# Shaping a minibinder against a 2Fe-2S ferredoxin

The target is a 2Fe-2S ferredoxin from Pleurocapsales, a member of a family of small iron-sulfur proteins. Its site combines the face of several strands with neighbouring loops, one rich in glycine and cysteine. The binder is a helical protein of 90 residues.

Target sequence: MNNTVLVCQNLSCQSCGSAQVLKAFQAYSISDTTIVGSGCLGQCGNGPMVLILPQEIWYNKVSPDEVKILVEQHLLKGQPVKSMLYRVKHPNLQ

Starting binder: SEEELSKELKEFADEIIESALEEVEEEVKRMKNIKEVQEVIAKGFIKVIKKVQEKVGGKDVPKVPNYVVAKFTEKAADIIEEWKKKNENQ

Structure prediction before any mutation:
């Protein structure tokens, strides 16, 4: 499965550390996964925002320390990390 | 090179991108604040990535996101500035 990981690099997300989150993702070599710095994902104020396509799974307030969990569970095993889900976009996945 | 979309795939992607940007430009006219404008643009951006990736398929899927980001970011800035001129300077 090809995953696209969009890490918001809008200025408000960068002030919350999204550049460090992007770098943390980029440090992994993950087959069938593309890590991309994106513009605003429309959810400023809730950053750092991470969106994983094609399933459109949203994570908010992602710290660099949490990237390992996202890689290991979501990207490698296909298991969204429920505790990190952005509730605004995923009220029913809790 | 093989790390970039071919000319034909770029032209195909451009058609989808331009169509989505036209829809975004029309939809933002009805938005009341910059947060709503940014959300409309983001929805268009996400939709385009998914649509182009689905159409190109295979080895070209990972090449799409950076191409769309580059094209969409340039136009998104113009859309936001035009919206601000009409809605925040009146």
């Amino acid at each position: 499965m090809n995953n696209t990981v969009l890490v918001c690099q809008n200025l408000s997300c960068q002030s919350c550390g999204s550049a460090q989150v992007l770098k943390a993702f980029q440090a992994y070599s993950i087959s069938d996964t593309t890590i991309v710095g994106s513009g605003c994902l429309g959810q400023c104020g809730n950053g750092p925002m991470v969106l994983i396509l094609p399933q459109e799974i949203w994570y908010n307030k992602v710290s660099p320390d949490e990237v390992k969990i996202l890689v290991e569970q979501h990207l490698l095993k296909g298991q969204p990390v429920k505790s990190m889900l952005y509730r605004v976009k995923h009220p029913n996945l809790q | 090179s093989e790390e970039e979309l071919s000319k034909e795939l770029k032209e195909f992607a451009d058609e989808i991108i331009e169509s989505a940007l036209e829809e975004v430009e029309e939809e933002v006219k009805r938005m009341k604040n910059i947060k709503e404008v940014q959300e409309v643009i983001a929805k268009g951006f996400i939709k385009v990535i998914k649509k182009v990736q689905e159409k190109v398929g295979g080895k070209d899927v990972p090449k799409v996101p950076n191409y769309v980001v580059a094209k969409f970011t340039e136009k998104a800035a113009d859309i936001i500035e035009e919206w601000k001129k009409k809605n925040e300077n009146q």

All structures and binding effects described here are computed, not measured.

At the start, binder helix 2 sets Ala42 and Phe45 against target Leu41, Ile46 against target Leu51, Glu56 and Trp58, and Ile49 against target Leu6 and Leu53. Binder Lys50 forms a salt bridge with target Glu56, and Pro65 in helix 3 rests on target Thr4 and Val36.

Every change is in the binder. Each mutant is made from the best design so far and compared with it.

## Helix 2 and the strand face

Is complex formation favoured or disfavoured by Ala42→Met, Ile46→Trp and Pro62→Asn? It is predicted to be strongly disfavoured, and no reliable binding arrangement emerges. Ala42 and Ile46 already lay against the target's hydrophobic surface, so larger side chains may crowd it. Pro62 only grazed target Thr34. The starting design stays.

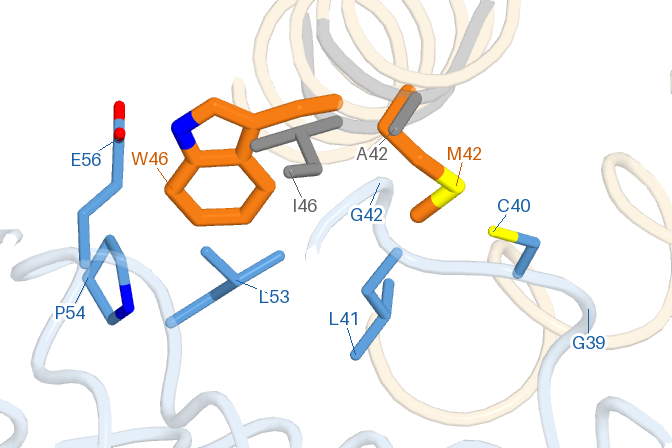
Ile46→Trp and Ala42→Met are overlaid on the earlier pose near target Leu41, Leu53 and Glu56, with old side chains in grey, new ones in orange and target residues in blue. Here and below, any dashes link polar atoms that lie close in one sampled model; some don't hold up in repeat predictions, and the text doesn't count them.

Do Gln38→Leu, Glu39→Asp and Ile49→Thr favour or disfavour binding? They are expected to disfavour it greatly, again leaving the binder's placement uncertain. Gln38 lay against target Cys40, and Glu39 paired with target Lys89, which the shorter aspartate may not reach. Threonine also offers target Leu6 and Leu53 less hydrophobic surface than isoleucine did.

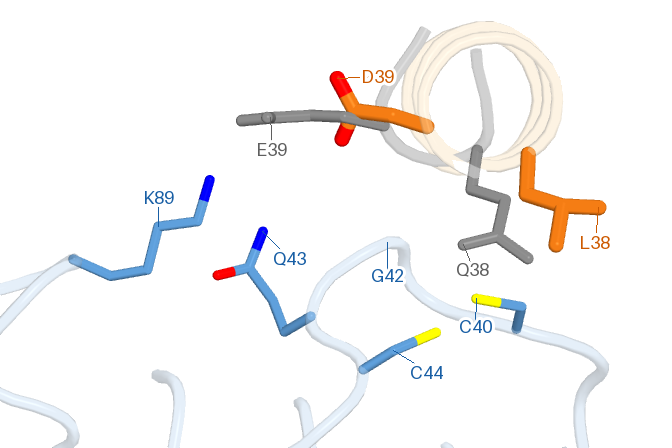
Gln38→Leu and Glu39→Asp are shown with target Cys40, Gly42, Gln43 and Lys89.

Do Ile49→Met, Pro65→Leu and Thr73→Asp raise binding? In the prediction they do, and this mutant becomes the best design so far. Leu65 lies against target Thr4 and Thr34, while Met49 lightly touches target Thr4, Leu6, Val36 and Leu53. Asp73 just reaches target Gly39.

Binder Gln53 gains a hydrogen bond to the backbone of target Asn2, and binder Pro62 settles against target Thr34. The salt bridge to target Lys89 disappears, as do binder Lys50's bond to the backbone of target Pro54 and binder Val61's contact with target Asn2. Leucine may fit the threonine patch better than proline, but no single change can be credited.

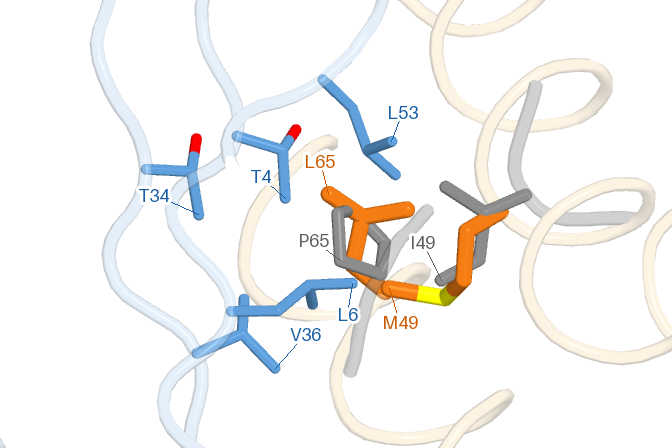
Pro65→Leu and Ile49→Met are shown with target Thr4, Leu6, Thr34, Val36 and Leu53.

Is the complex favoured or disfavoured by Phe45→Ile, Lys50→Tyr and Asn66→Lys? The model strongly disfavours it. Phe45 covered target Ser38 and Leu41, whereas isoleucine only brushes Leu41. Tyr50 hydrogen-bonds to target Glu56 and the backbone of Pro54, but gives up the salt bridge. Lys66 remains peripheral. Closer packing by Met49 apparently cannot make up for the lost ring and charge pair.

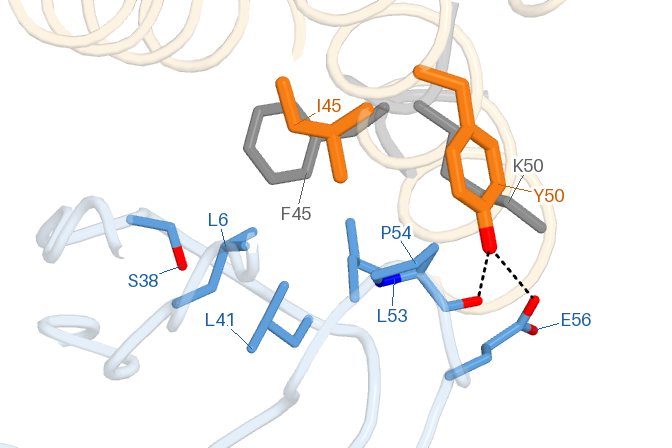
Lys50→Tyr and Phe45→Ile are shown with target Ser38, Leu41, Leu53, Pro54 and Glu56.

## Around target Leu41 and the strands beside it

What do Ala42→Met, Phe45→Thr and Leu65→Gln do to binding? They are predicted to disfavour it. Met42 extends to target Trp58, and Gln65 hydrogen-bonds to target Thr4 and Thr34. However, Thr45 keeps only a faint contact with target Ser38, binder Ile46 leaves target Trp58, and binder Lys50 leaves target Leu53. The new hydrogen bonds seem a poor trade for this hydrophobic packing.

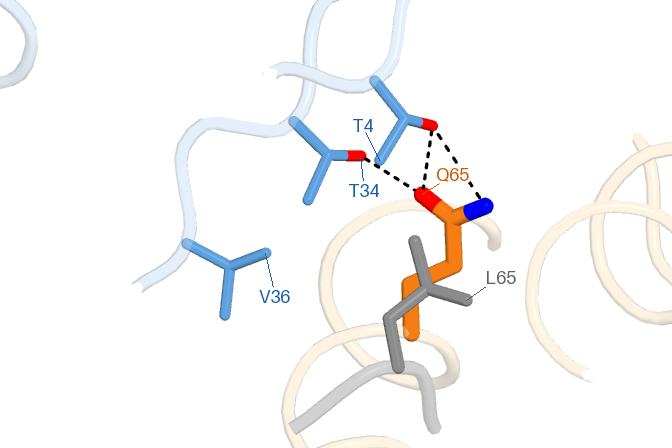
Leu65→Gln is shown with target Thr4, Thr34 and Val36.

Is binding raised by Ala42→Tyr, Leu65→Pro and Asp73→Lys? No, computed binding falls sharply. Tyr42 reaches target Gly42 and Trp58 as well as Leu41, and hydrogen-bonds to Lys89. Yet Pro65 only skims the strands, binder Pro62 loses its packing with target Thr34, and Lys73 finds no lasting partner. A looser helix 3 may outweigh the tyrosine's contacts, or the ring itself may fit badly.

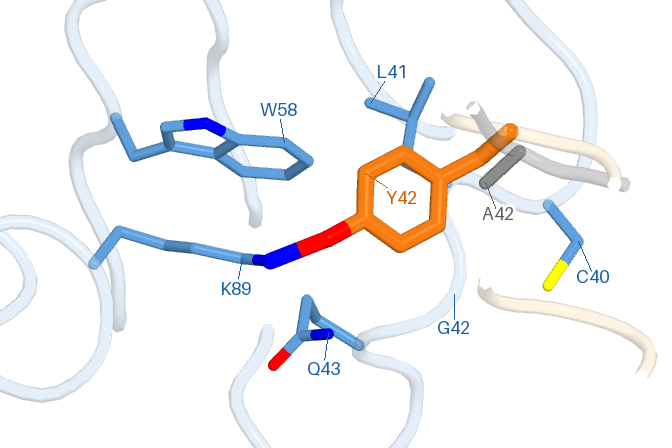
Ala42→Tyr is shown with target Leu41, Gly42, Trp58 and Lys89.

Do Glu39→Met, Met49→Phe and Asp73→Glu favour complex formation? They are predicted to disfavour it heavily. Phe49 presses more closely than methionine on target Thr4, Leu6 and Leu53, Glu73 meets target Gly39, and Met39 stays marginal. Meanwhile binder Lys50 loses target Pro54 and binder Leu65 loses target Thr34. The rigid ring may displace its neighbours, though the contacts hardly explain so large a fall.

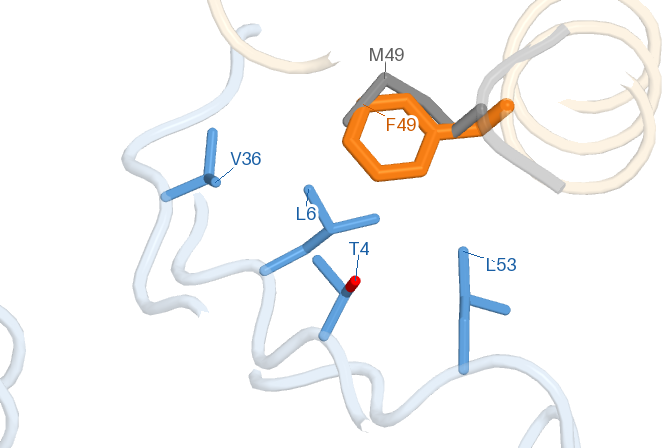
Met49→Phe is shown with target Thr4, Leu6, Val36 and Leu53.

Do Glu39→Lys, Lys50→His and Asp73→Ser help or hinder binding? In the model they hinder it. Lys39 rests on target Gly42, and Ser73 has no regular contact. His50 keeps lysine's neighbours, but a hydrogen bond replaces the salt bridge to target Glu56, and binder Ile46 loses that residue too. As with tyrosine, a largely neutral ring seems a weaker partner for the acid.

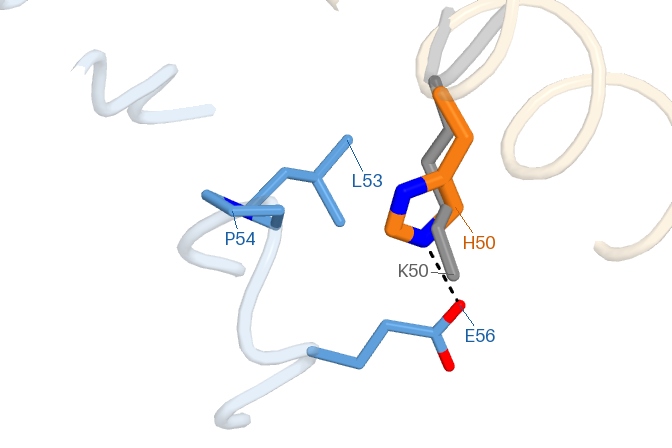
Lys50→His is shown with target Leu53, Pro54 and Glu56.

## The rim and the binder's outer surface

Does binding rise with Lys35→Gln, Glu36→Asp and Phe72→His? It does not; predicted binding is about level. None of these positions holds a steady contact with the target before or after, which probably explains the indifference. The changes are not kept.

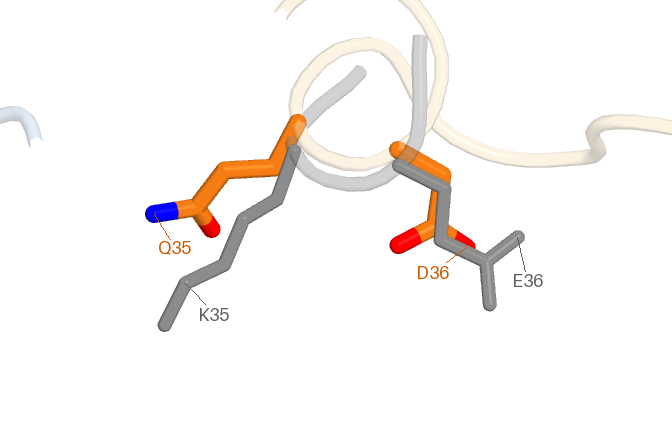
Lys35→Gln and Glu36→Asp are shown, with no target residue near enough to draw.

Is complex formation favoured or disfavoured by Gln53→Met, Val69→Ala and Asp73→Phe? It is predicted to be favoured, and all three changes join the best design so far. Gln53 hydrogen-bonded to target Thr4 and the backbone of Asn2, whereas methionine nestles against target Thr4, Leu53 and Pro54. Phe73 lies across target Ser38, Gly39 and Cys40, Ala69 touches the target only lightly, and binder Phe45 gains target Leu6. Burying nonpolar surface plausibly pays more here than hydrogen bonds that compete with water.

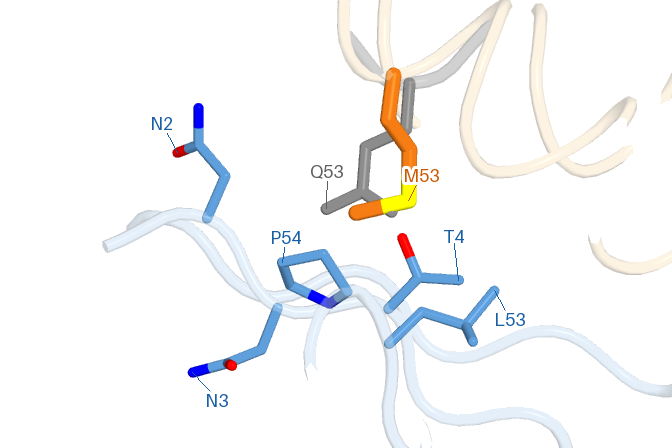
Gln53→Met is shown with target Asn2, Thr4, Leu53 and Pro54.

Do Lys35→Gln, Phe73→Asp and Glu74→Lys favour or disfavour binding? They are expected to do neither. Gln35 gains a hydrogen bond to the backbone of target Gly42, while Asp73 retains only slight contact with target Gly39 and Cys40. Position 74 stays clear of the target. Either the gain offsets the loss or neither matters much. Phe73 is retained.

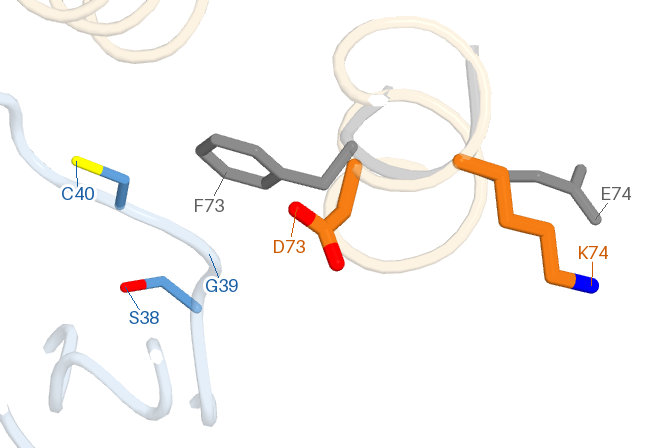
Phe73→Asp and Glu74→Lys are shown with target Ser38, Gly39 and Cys40.

Do Ala13→Val, Glu15→Asn and Lys63→Leu raise binding? No, the prediction is essentially flat. Positions 13 and 15 in helix 1 and position 63 in helix 3 have no persistent target partner with either side chain.

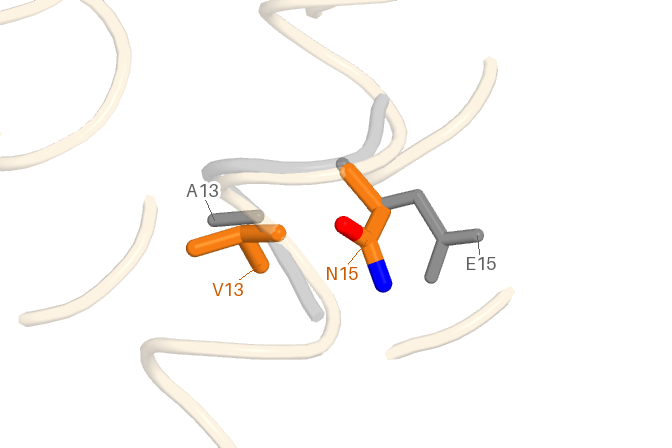
Ala13→Val and Glu15→Asn are shown, with no target residue within drawing range.

Is the complex favoured or disfavoured by Ser19→Glu, Glu25→Lys and Phe73→Asp? Neither; its modelled formation is about the same. The helix 1 changes lie off the interface, making this a cleaner test of position 73. Aspartate meets target Gly39 but gives up Ser38 and Cys40, at little apparent cost. The earlier gain therefore probably owes more to Met53, Ala69 or both than to Phe73.

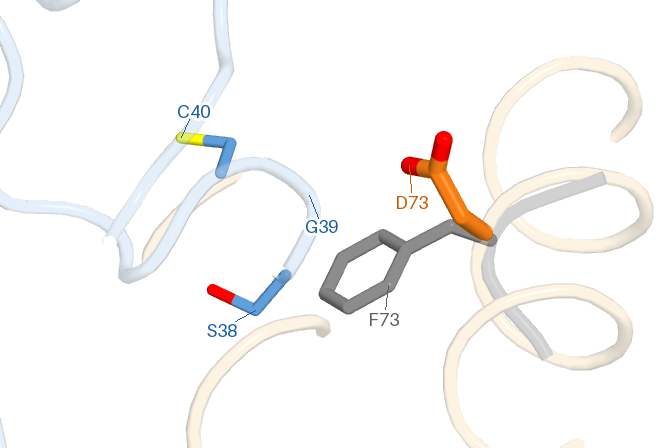
Phe73→Asp is shown with target Ser38, Gly39 and Cys40.

## Helix 3, helix 2 and the target strands

How do Glu39→Leu, Pro62→Glu and Leu65→Asp affect binding? They are predicted to disfavour it severely, and no dependable complex is found. Glu39 rested on target Gly42, Pro62 grazed target Thr34, and Leu65 covered target Thr4 and Thr34. Putting an acid in leucine's place could bury an unpaired charge, although the other changes may share the cost.

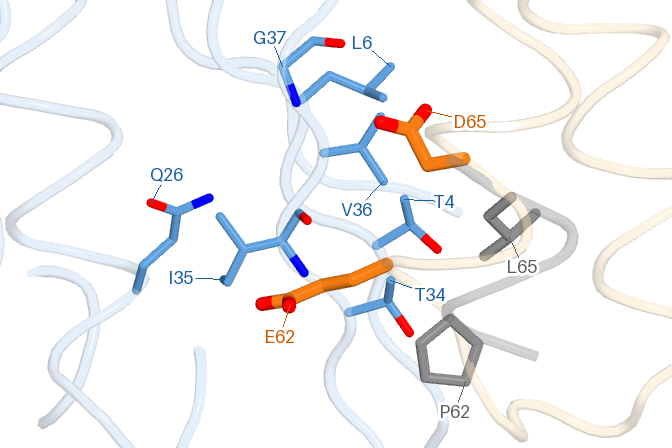
Leu65→Asp and Pro62→Glu are overlaid on the earlier pose near target Thr4, Thr34 and Val36.

Is binding raised by Met31→Lys, Lys35→Gln and Gly57→Ser? No, computed binding hardly moves. Binder loop positions 31 and 57 do not engage the target. Gln35 again turns a slight contact with target Gly42 into a hydrogen bond to its backbone, which seems to add little.

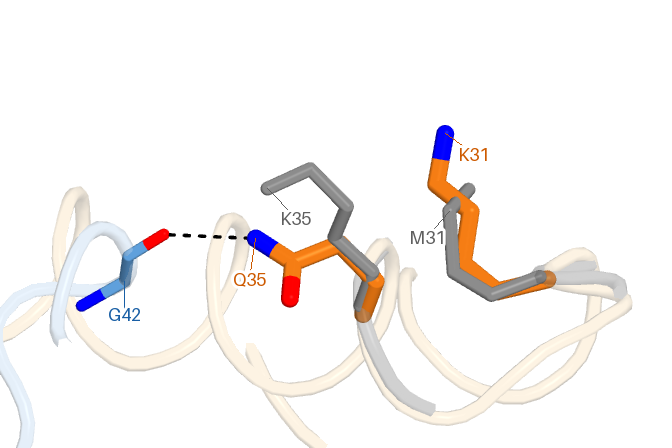
Lys35→Gln and Met31→Lys are shown with target Gly42.

Do Asn66→Gln, Glu74→Lys and Asn87→Met favour or disfavour complex formation? Neither, according to the prediction. Asparagine skimmed target Thr34, Ile35 and Val36, and the longer glutamine hydrogen-bonds to the backbone of Ile35. The other two positions remain out of contact. The new bond may simply replace one made to water.

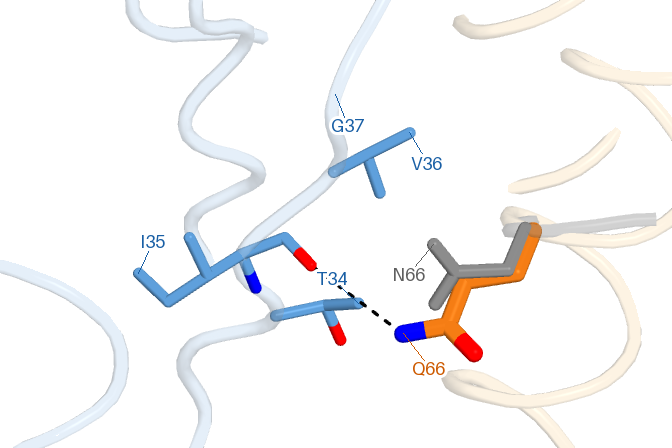
Asn66→Gln is shown with target Thr34, Ile35, Val36 and Gly37.

Do Ala42→Leu, Phe45→Ile and Met49→Arg help or hinder binding? They are expected to hinder it greatly, and the binder cannot be placed with confidence. Together they add bulk beside target Leu41, remove the ring spanning target Leu6, Ser38 and Leu41, and bring a charge near target Leu6 and Leu53. Any of these could upset the hydrophobic centre.

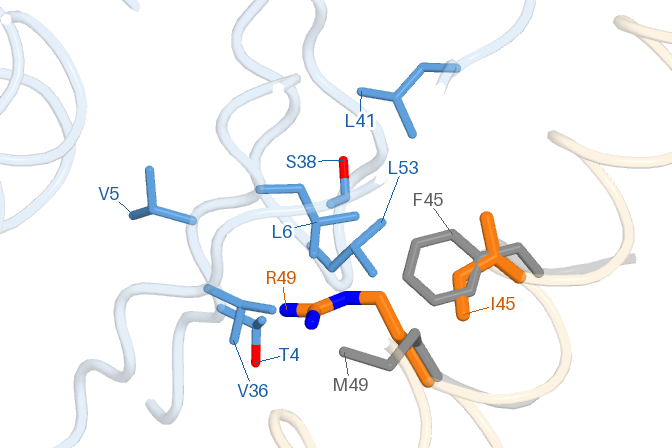
Met49→Arg and Phe45→Ile are overlaid on the earlier pose near target Leu6, Ser38, Leu41 and Leu53.

## What this ferredoxin wants from a binder

The best design overall carries Ile49→Met, Gln53→Met, Pro65→Leu, Val69→Ala and Asp73→Phe, the last at a position that began as threonine. Its interface is modelled with confidence, and it is predicted to bind far better than the starting design.

Final binder: SEEELSKELKEFADEIIESALEEVEEEVKRMKNIKEVQEVIAKGFIKVMKKVMEKVGGKDVPKVLNYVAAKFFEKAADIIEEWKKKNENQ

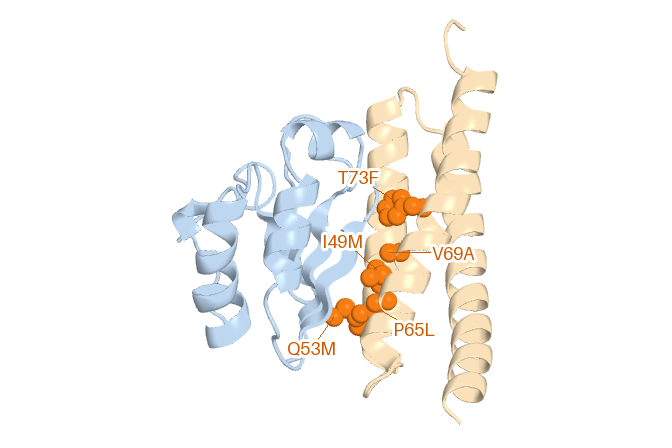
The final complex shows the target in pale blue, the binder in pale orange, and side chains that differ from the start as orange spheres.

The predictions favour a continuous hydrophobic stripe along binder helix 2. It has small Ala42 beside target Leu41, aromatic Phe45 across target Leu6, Ser38 and Leu41, and Ile46 against target Leu51, Glu56 and Trp58. Flexible Met49 lies lightly over the strands, and Met53 covers target Thr4, Leu53 and Pro54. Binder Lys50 supplies a positive charge for target Glu56, while Leu65 holds helix 3 against target Thr4 and Thr34.

At the rim, binder Gln38 and Glu39 meet target Cys40 and Gly42. Position 73 accepts phenylalanine or aspartate, and extra hydrogen bonds from positions 35 and 66 bring no clear predicted gain.

The predictions argue against more bulk at binder positions 42 and 46, loss of the ring at 45, polar, charged or aromatic residues at 49, loss of the charge at 50, and polar residues or proline at 65. Because these changes came in groups, each warning is an inference from the mutants that contain it.